# Minibinder variants against an LXG domain-containing protein

The target is an LXG domain-containing protein.

Target sequence: MGIIYYKDKFRESFMKDFKYENNRIKEIDKLLVEARDALGVLQRATKRVGKASDYSLTGLVGRNIVGDFLRSNKNNSINKAIDRSQDVLLSLHSNLLTFDPKLASIIDLPYKLSQFSSPRNPISDMKLRIDMRKKKLDIQKSEKKLITLIKRLSKERSKEINKIKKSIELKAFED

Starting binder sequence: MSDDQLREIADIADTLIEAGDPGTMSHLRALLRVLSAYKDNPEARRSVDKIEVALAALDRAERRA

Predicted starting complex, target first:
Amino acid sequence: MGIIYYKDKFRESFMKDFKYENNRIKEIDKLLVEARDALGVLQRATKRVGKASDYSLTGLVGRNIVGDFLRSNKNNSINKAIDRSQDVLLSLHSNLLTFDPKLASIIDLPYKLSQFSSPRNPISDMKLRIDMRKKKLDIQKSEKKLITLIKRLSKERSKEINKIKKSIELKAFED
Amino acid sequence: MSDDQLREIADIADTLIEAGDPGTMSHLRALLRVLSAYKDNPEARRSVDKIEVALAALDRAERRA
């Protein structure tokens, strides 16, 4: 049993472990970028819905500004932001299913982000105001789940880095 | 050491540099020693340069009061 043969086998196992752990870190980093991007999309959607809700509150000052605002092209802009939010959540959920189904379960399916209907009459303005606030809360729930997912991914990333550190320490002290 | 193995070590060094943790300085120094033996390889040479820059930055951050 030669020392050279033993060292070569040990080095091959060491490099195999490095490759495996580094690939896992790269996959986690891709998911972190996607999750952070998705959170940004949702936060912008929440802000846009919040601005519409603010106009609804100020519209009581002598004008039906709520109906005019929501019947305008700005209602389409809000629905486009909701559609983008659904799209990014669907893409992230699919990628998480491929990586680790338990992580995918942290974010619910995006079907909860339905679009707003256009108002037809003044009575619908109050119902639409209530629906806007409910939709804002639904988007914010998904934001919280994304924050939880990002924390879990960051924790898993640190675990993988620690495995690499331990492997390097073992090799550095084998002289 | 094969070019593939040197690339993997360089990738690991990049990972530790991105972590930006002063606790990785000894690990980066160990990788630097390995890669320095293969400066004829362009990837190893680029990685040595990156590691040296990162170690200098981490050293400055550790000494900042």

All structures and changes in binding described here are predictions, not measurements.

## p.Gln5Asp/p.Thr15Val

The p.Gln5Asp/p.Thr15Val mutant is predicted to be an improvement on the starting binder. Both swaps sit in binder helix 1. Asp5 rests against target Met15, as Gln5 does, and adds a salt bridge to target Lys19. Val15 gives up threonine's hydrogen bond to target Asn22 but touches target Ile161 as well as Ile25. Nearby, binder Glu8 gains a hydrogen bond to target Asn22, and binder Glu18 pairs with target Arg157. Charge pairing and nonpolar packing may both contribute, though neither swap is tested alone. This mutant becomes the baseline.

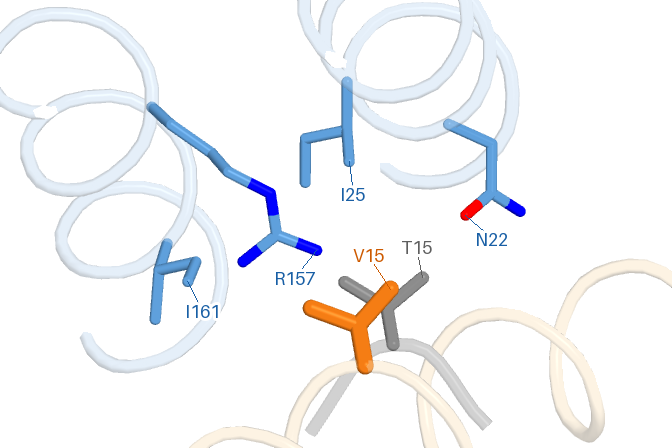
The p.Thr15Val swap, with the old side chain in gray, the new one in orange, and target Asn22, Ile25, Arg157 and Ile161 in blue. In every panel, a dashed line is a polar contact in that particular model; some don't hold up in repeat predictions, and the text doesn't count them.

## p.Val15Phe

Once p.Val15Phe is made, the predicted interaction with the target stays about as it is in the baseline. The ring keeps valine's contact with target Ile25 and trades Ile161 for Asn22 and Lys26. There appears to be room for a larger hydrophobic group here, but no net reward for it. Val15 stays.

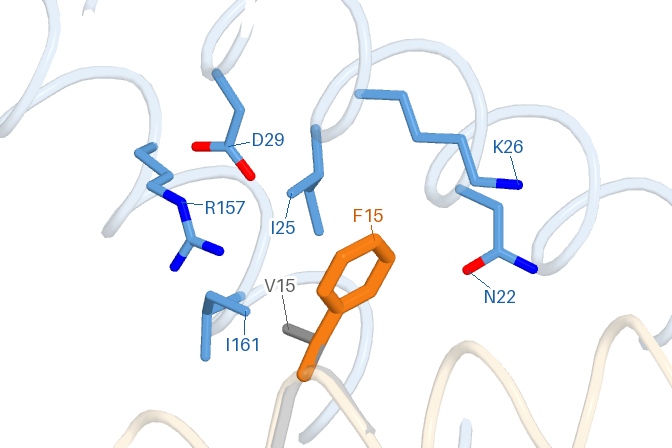
The p.Val15Phe swap beside target Asn22, Ile25, Lys26, Asp29, Arg157 and Ile161.

## p.His27Ile

The p.His27Ile change seems to hurt predicted binding badly. In binder helix 2, His27 lies against target Lys165, Ile168 and Glu169 and hydrogen-bonds to that glutamate. Isoleucine's side chain cannot make this bond, which may explain the loss, although the mutant cannot be placed reliably on the target. The baseline keeps His27.

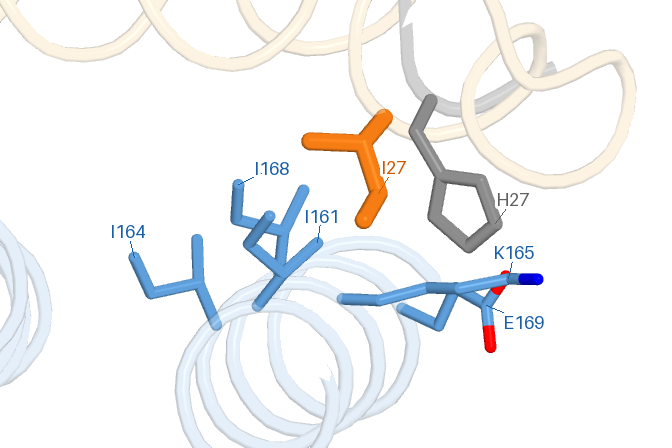
The p.His27Ile swap with target Ile161, Ile164, Lys165, Ile168 and Glu169.

## p.Ile12Phe

The p.Ile12Phe mutant's predicted affinity, compared with that of the baseline, is higher. In binder helix 1, Ile12 touches target Phe18, Asn22 and Ile164. Phe12 leaves Asn22 but extends to target Ile25, Ile161 and Ile168, so the ring plausibly fills a hydrophobic patch between the target's helices more completely.

Around it, binder Glu8 gains a salt bridge to target Lys26, binder Asp11 settles against the same lysine, and binder Leu16 meets target Lys165. Binder Val15 loses touch with target Ile25, and binder Asp21 loses its salt bridge to target Lys165. Phe12 joins the baseline.

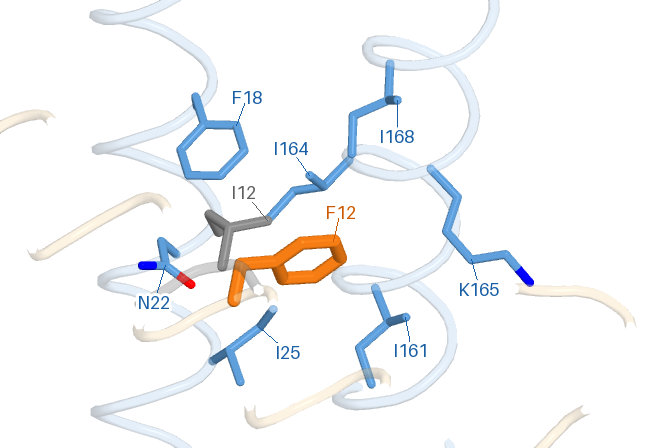
The p.Ile12Phe swap among target Phe18, Asn22, Ile25, Ile161, Ile164, Lys165 and Ile168.

## p.Glu8Ser/p.Leu31Phe

The p.Glu8Ser/p.Leu31Phe mutant's engagement with the target is expected to fade sharply. In binder helix 1, the short Ser8 keeps contact with target Phe18 and a backbone hydrogen bond to Asn22. It loses glutamate's other links to the target: packing against Lys19, the side-chain bond to Asn22 and the salt bridge to Lys26. In binder helix 2, Phe31 retains leucine's contact with target Ile168 and adds Phe18, while binder Phe12 loses Ile168. Missing polar bonds, crowding by the new ring, or both could be responsible. Neither swap is kept.

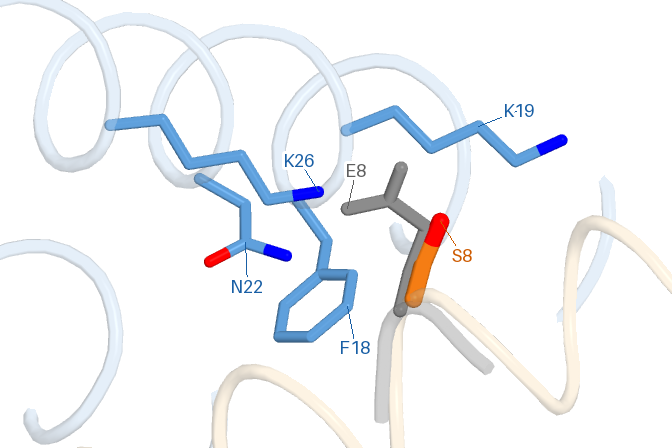
The p.Glu8Ser swap facing target Phe18, Lys19, Asn22 and Lys26.

## p.Glu8Met

Versus the baseline, p.Glu8Met is predicted to be the weaker binder. Methionine still lies along target Phe18 and Lys19, but the hydrogen bonds to Asn22 and the salt bridge to Lys26 disappear, and the binder shifts. A new contact between binder Val34 and target Phe173 apparently does not compensate. A side chain of similar length seems insufficient to replace glutamate's polar links, and Glu8 stays.

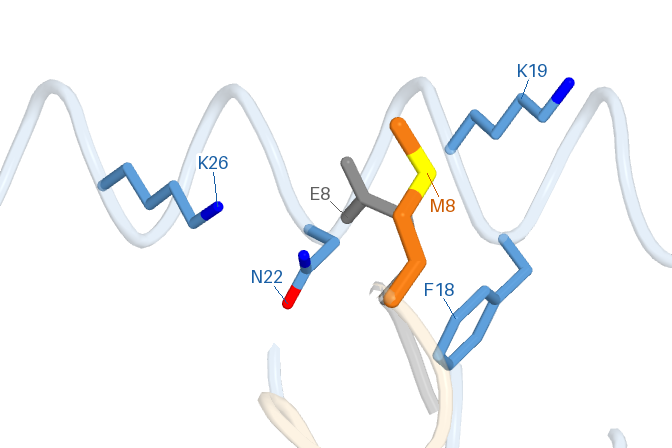
The p.Glu8Met swap facing target Phe18, Lys19, Asn22 and Lys26.

## p.Ile9Gln

The p.Ile9Gln swap is likely a major setback for predicted binding. Ile9, in binder helix 1, nestles against target Met15 and Phe18. A polar amide would probably shed water there without finding a hydrogen-bond partner, though the mutant's placement is too uncertain to show its contacts. Ile9 is retained.

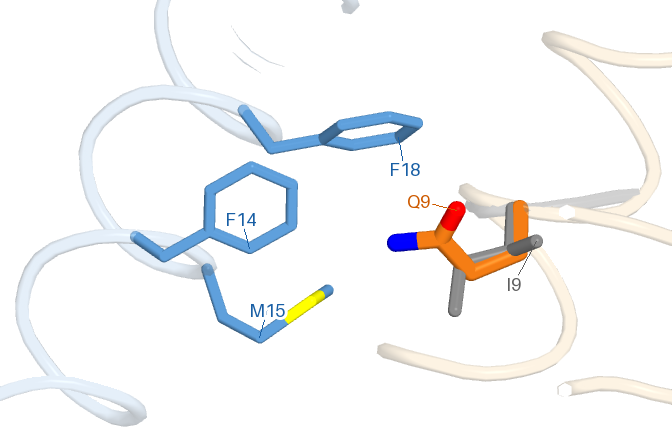
The p.Ile9Gln mutant laid onto the baseline's pose, with target Phe14, Met15 and Phe18.

## p.Asp5Thr/p.Ile9Leu

Once p.Asp5Thr/p.Ile9Leu is made, the modelled interaction is severely undermined, and no dependable bound arrangement emerges. Threonine lacks the charge that pairs binder Asp5 with target Lys19. Leucine remains hydrophobic but branches differently from isoleucine and may fit target Met15 and Phe18 less well. The two effects cannot be separated, and both swaps are dropped.

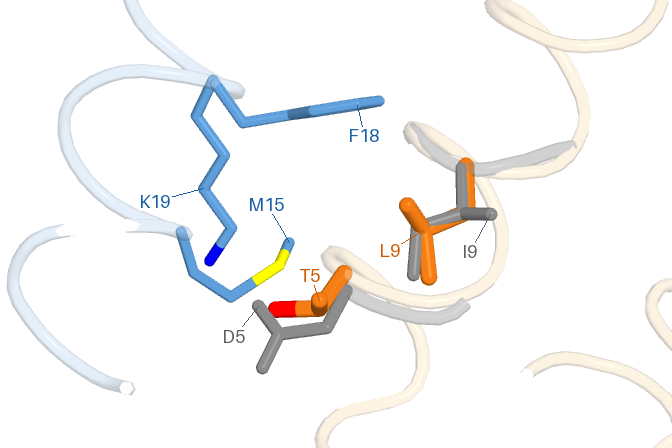
The p.Asp5Thr/p.Ile9Leu mutant laid onto the baseline's pose, with target Met15, Phe18 and Lys19.

## p.Asp5Glu

The p.Asp5Glu change seems to hurt computed binding. Glutamate preserves the negative charge and the contact with target Met15, but its salt bridge goes to target Arg11 instead of Lys19. This suggests that the acid's reach and partner matter as well as its charge. Asp5 remains.

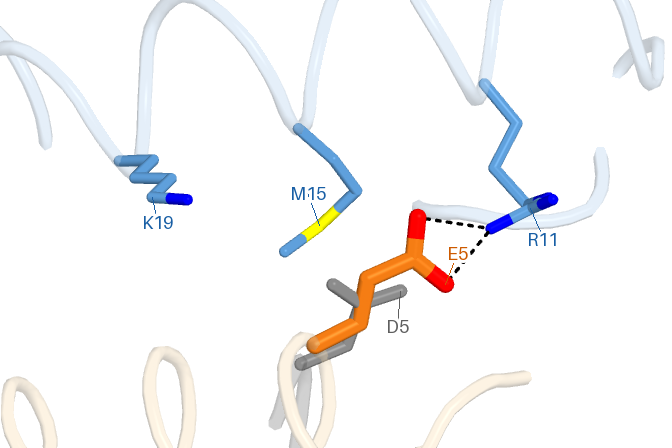
The p.Asp5Glu swap near target Arg11, Met15 and Lys19.

## p.Asp11Glu/p.Phe12Tyr

The p.Asp11Glu/p.Phe12Tyr mutant's computed affinity is far lower than the baseline's. In binder helix 1, Glu11 only grazes target Lys26, with which Asp11 forms a salt bridge. Tyr12 keeps target Phe18 and Ile164 but loses Ile25, Ile161 and Ile168.

The binder moves, and its Glu8 loses the bonds to target Asn22 and Lys26. Binder Ser26, His27 and Ala30 pick up contacts with target Lys165, Ile164 and Ile168, respectively. A hydroxyl may be unwelcome in the hydrophobic patch, but tyrosine is not tested alone. The baseline is unchanged.

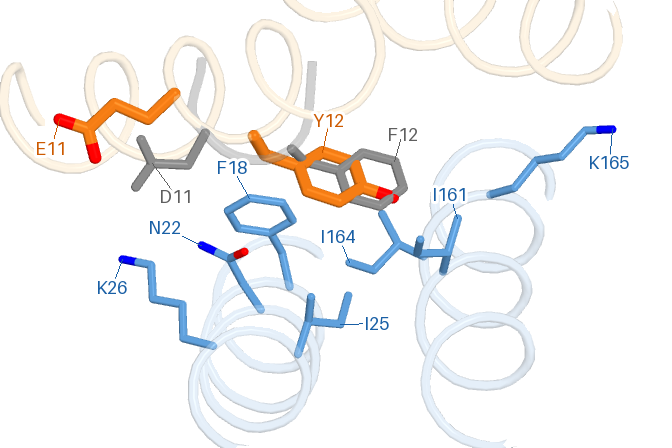
The p.Asp11Glu/p.Phe12Tyr swaps with target Phe18, Asn22, Ile25, Lys26, Ile161, Ile164 and Lys165.

## p.Asp11Pro/p.Leu16Ala

The p.Asp11Pro/p.Leu16Ala mutant's predicted engagement falls steeply, leaving its position on the target unclear. Proline removes the charge facing target Lys26 and, lacking a backbone amide hydrogen, may disrupt binder helix 1. Further along that helix, alanine removes most of the side chain that meets target Lys165. Either could be costly, and neither is carried forward.

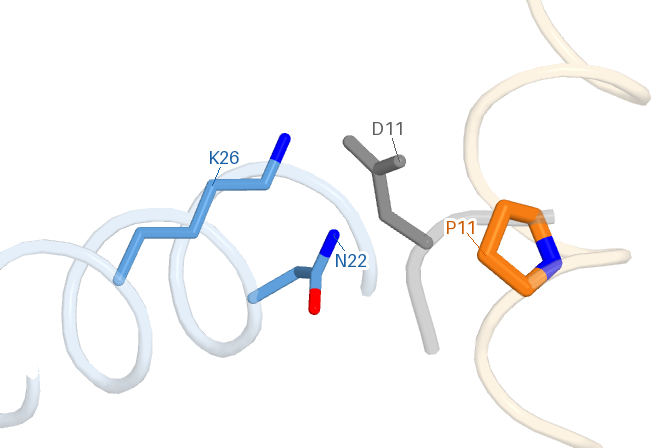
The p.Asp11Pro swap beside target Asn22 and Lys26.

## p.Glu8Trp/p.Ala30Phe

Versus the baseline, p.Glu8Trp/p.Ala30Phe is predicted to be about an equally good binder. Trp8 gives up glutamate's side-chain bonds but spreads over target Phe18, Lys19, Asn22, Asn23 and Lys26, keeping the backbone hydrogen bond to Asn22. In binder helix 2, where Ala30 hardly reaches target Ile168, Phe30 covers Ile168, Lys171 and Ala172. Binder Phe12 also touches target Asn22. Broader packing may offset the lost polar bonds, but one swap could be masking the other's cost. Neither enters the baseline.

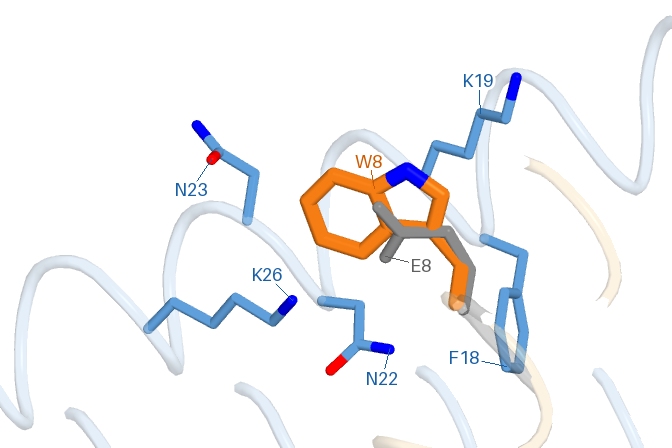
The p.Glu8Trp swap with target Phe18, Lys19, Asn22, Asn23 and Lys26.

## p.Ala30Asp

The p.Ala30Asp swap is a predicted setback. Aspartate makes fuller contact with target Ile168 than alanine does, but it brings a charge against a nonpolar side chain and gains no salt bridge. The cost of partly burying that charge probably outweighs the added contact. Ala30 stays.

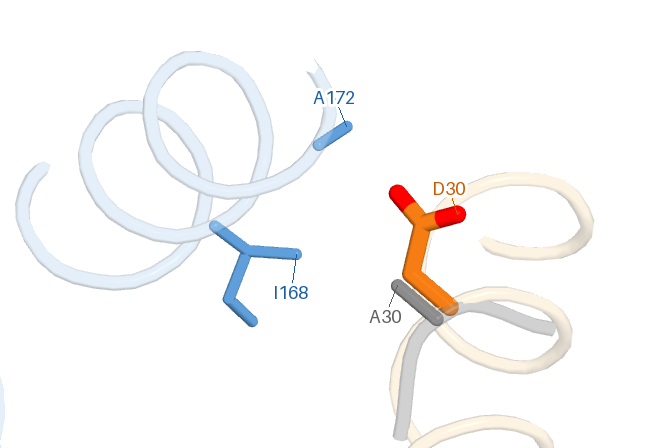
The p.Ala30Asp swap next to target Ile168 and Ala172.

## p.His27Asn

Once p.His27Asn is made, the predicted interaction is greatly weakened. Asparagine touches target Lys165 and hydrogen-bonds to its backbone, but histidine's contacts with target Ile168 and Glu169 are gone, including the hydrogen bond to Glu169. Polarity alone seems a poor substitute for the ring's reach and shape. His27 is kept.

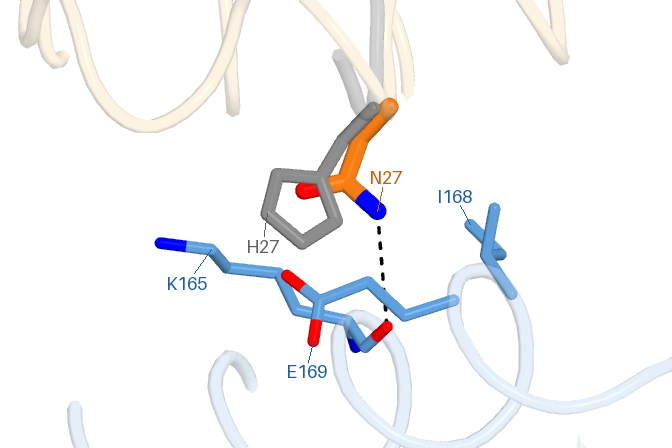
The p.His27Asn swap with target Lys165, Ile168 and Glu169.

## p.Leu16Tyr

The p.Leu16Tyr change seems to do heavy damage to modelled binding. Binder Leu16 leans on target Lys165, whose long hydrocarbon stem can suit an aliphatic neighbor. The larger, rigid tyrosine may not fit, but without a trustworthy model of the complex the cause remains open. Leu16 stays.

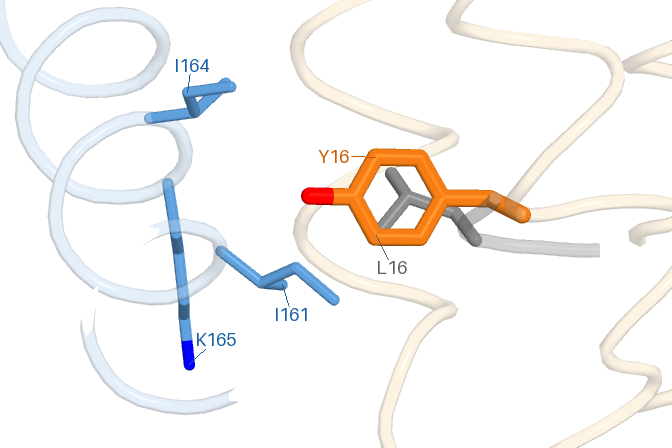
The p.Leu16Tyr swap near target Ile161, Ile164 and Lys165.

## p.His27Lys

The p.His27Lys mutant's expected affinity, compared with the baseline's, is much lower. Lysine could in principle pair with target Glu169, histidine's hydrogen-bond partner, yet the mutant finds no convincing placement. It may miss the ring's packing against target Ile168 or be repelled by target Lys165. The baseline retains His27.

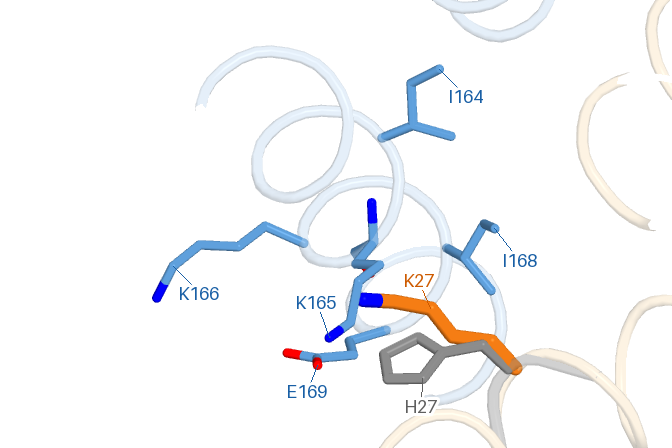
The p.His27Lys mutant laid onto the baseline's pose, with target Ile164, Lys165, Lys166, Ile168 and Glu169.

## p.Asp11Trp

The p.Asp11Trp mutant's engagement with the target is predicted to intensify. Tryptophan forfeits the salt bridge to target Lys26 but still lies against that residue and extends across target Asn22 and Ile25. Covering this surface with a broad ring appears to be worth more than the charge pair. Trp11 is carried forward.

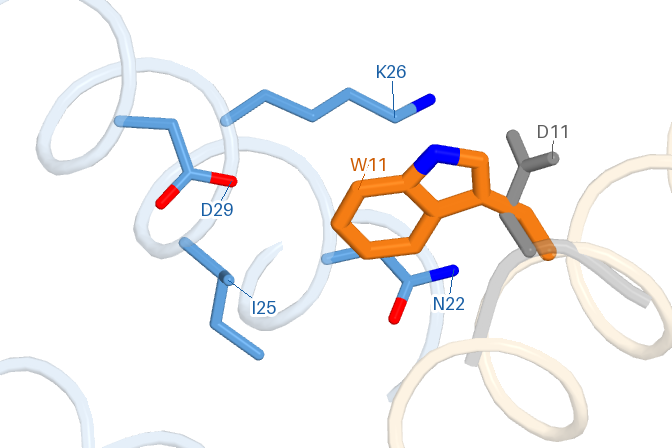
The p.Asp11Trp swap beside target Asn22, Ile25, Lys26 and Asp29.

## p.Gln5Asp/p.Asp11Trp/p.Ile12Phe/p.Thr15Val

The best design overall combines these swaps, all in helix 1. It is predicted to bind far better than the starting binder, and its interface is modelled with confidence.

Final binder sequence: MSDDDLREIAWFADVLIEAGDPGTMSHLRALLRVLSAYKDNPEARRSVDKIEVALAALDRAERRA

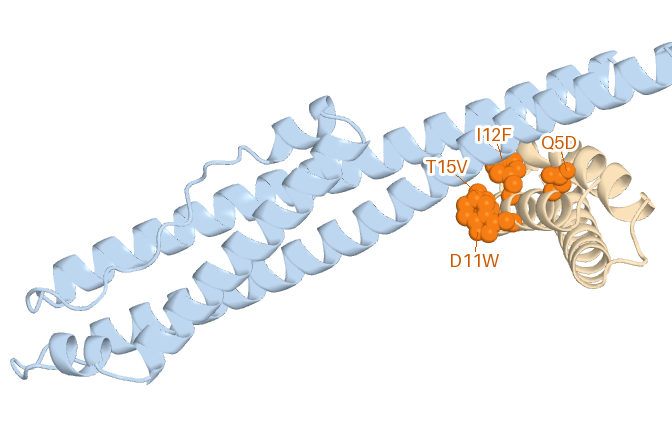
The whole final complex, with the target in pale blue, the binder in pale orange and the side chains that differ from the start as orange spheres.

The predictions favor a hydrophobic center on binder helix 1. Phe12 spans target Phe18, Ile25, Ile161, Ile164 and Ile168, flanked by binder Ile9 against target Met15 and Phe18, and binder Leu16 against target Lys165. A broad aromatic suits binder position 11, while position 15 accepts valine or phenylalanine.

Around that center, they favor polar groups with a particular reach: binder Asp5 for target Lys19, binder Glu8 for target Asn22 and Lys26, and binder His27 for target Glu169.

They disfavor glutamate at binder position 5, methionine at 8, glutamine at 9, tyrosine at 16, aspartate at 30, and isoleucine, asparagine or lysine at 27. Serine at 8, proline at 11 and tyrosine at 12 also look risky, though each is seen only alongside another swap.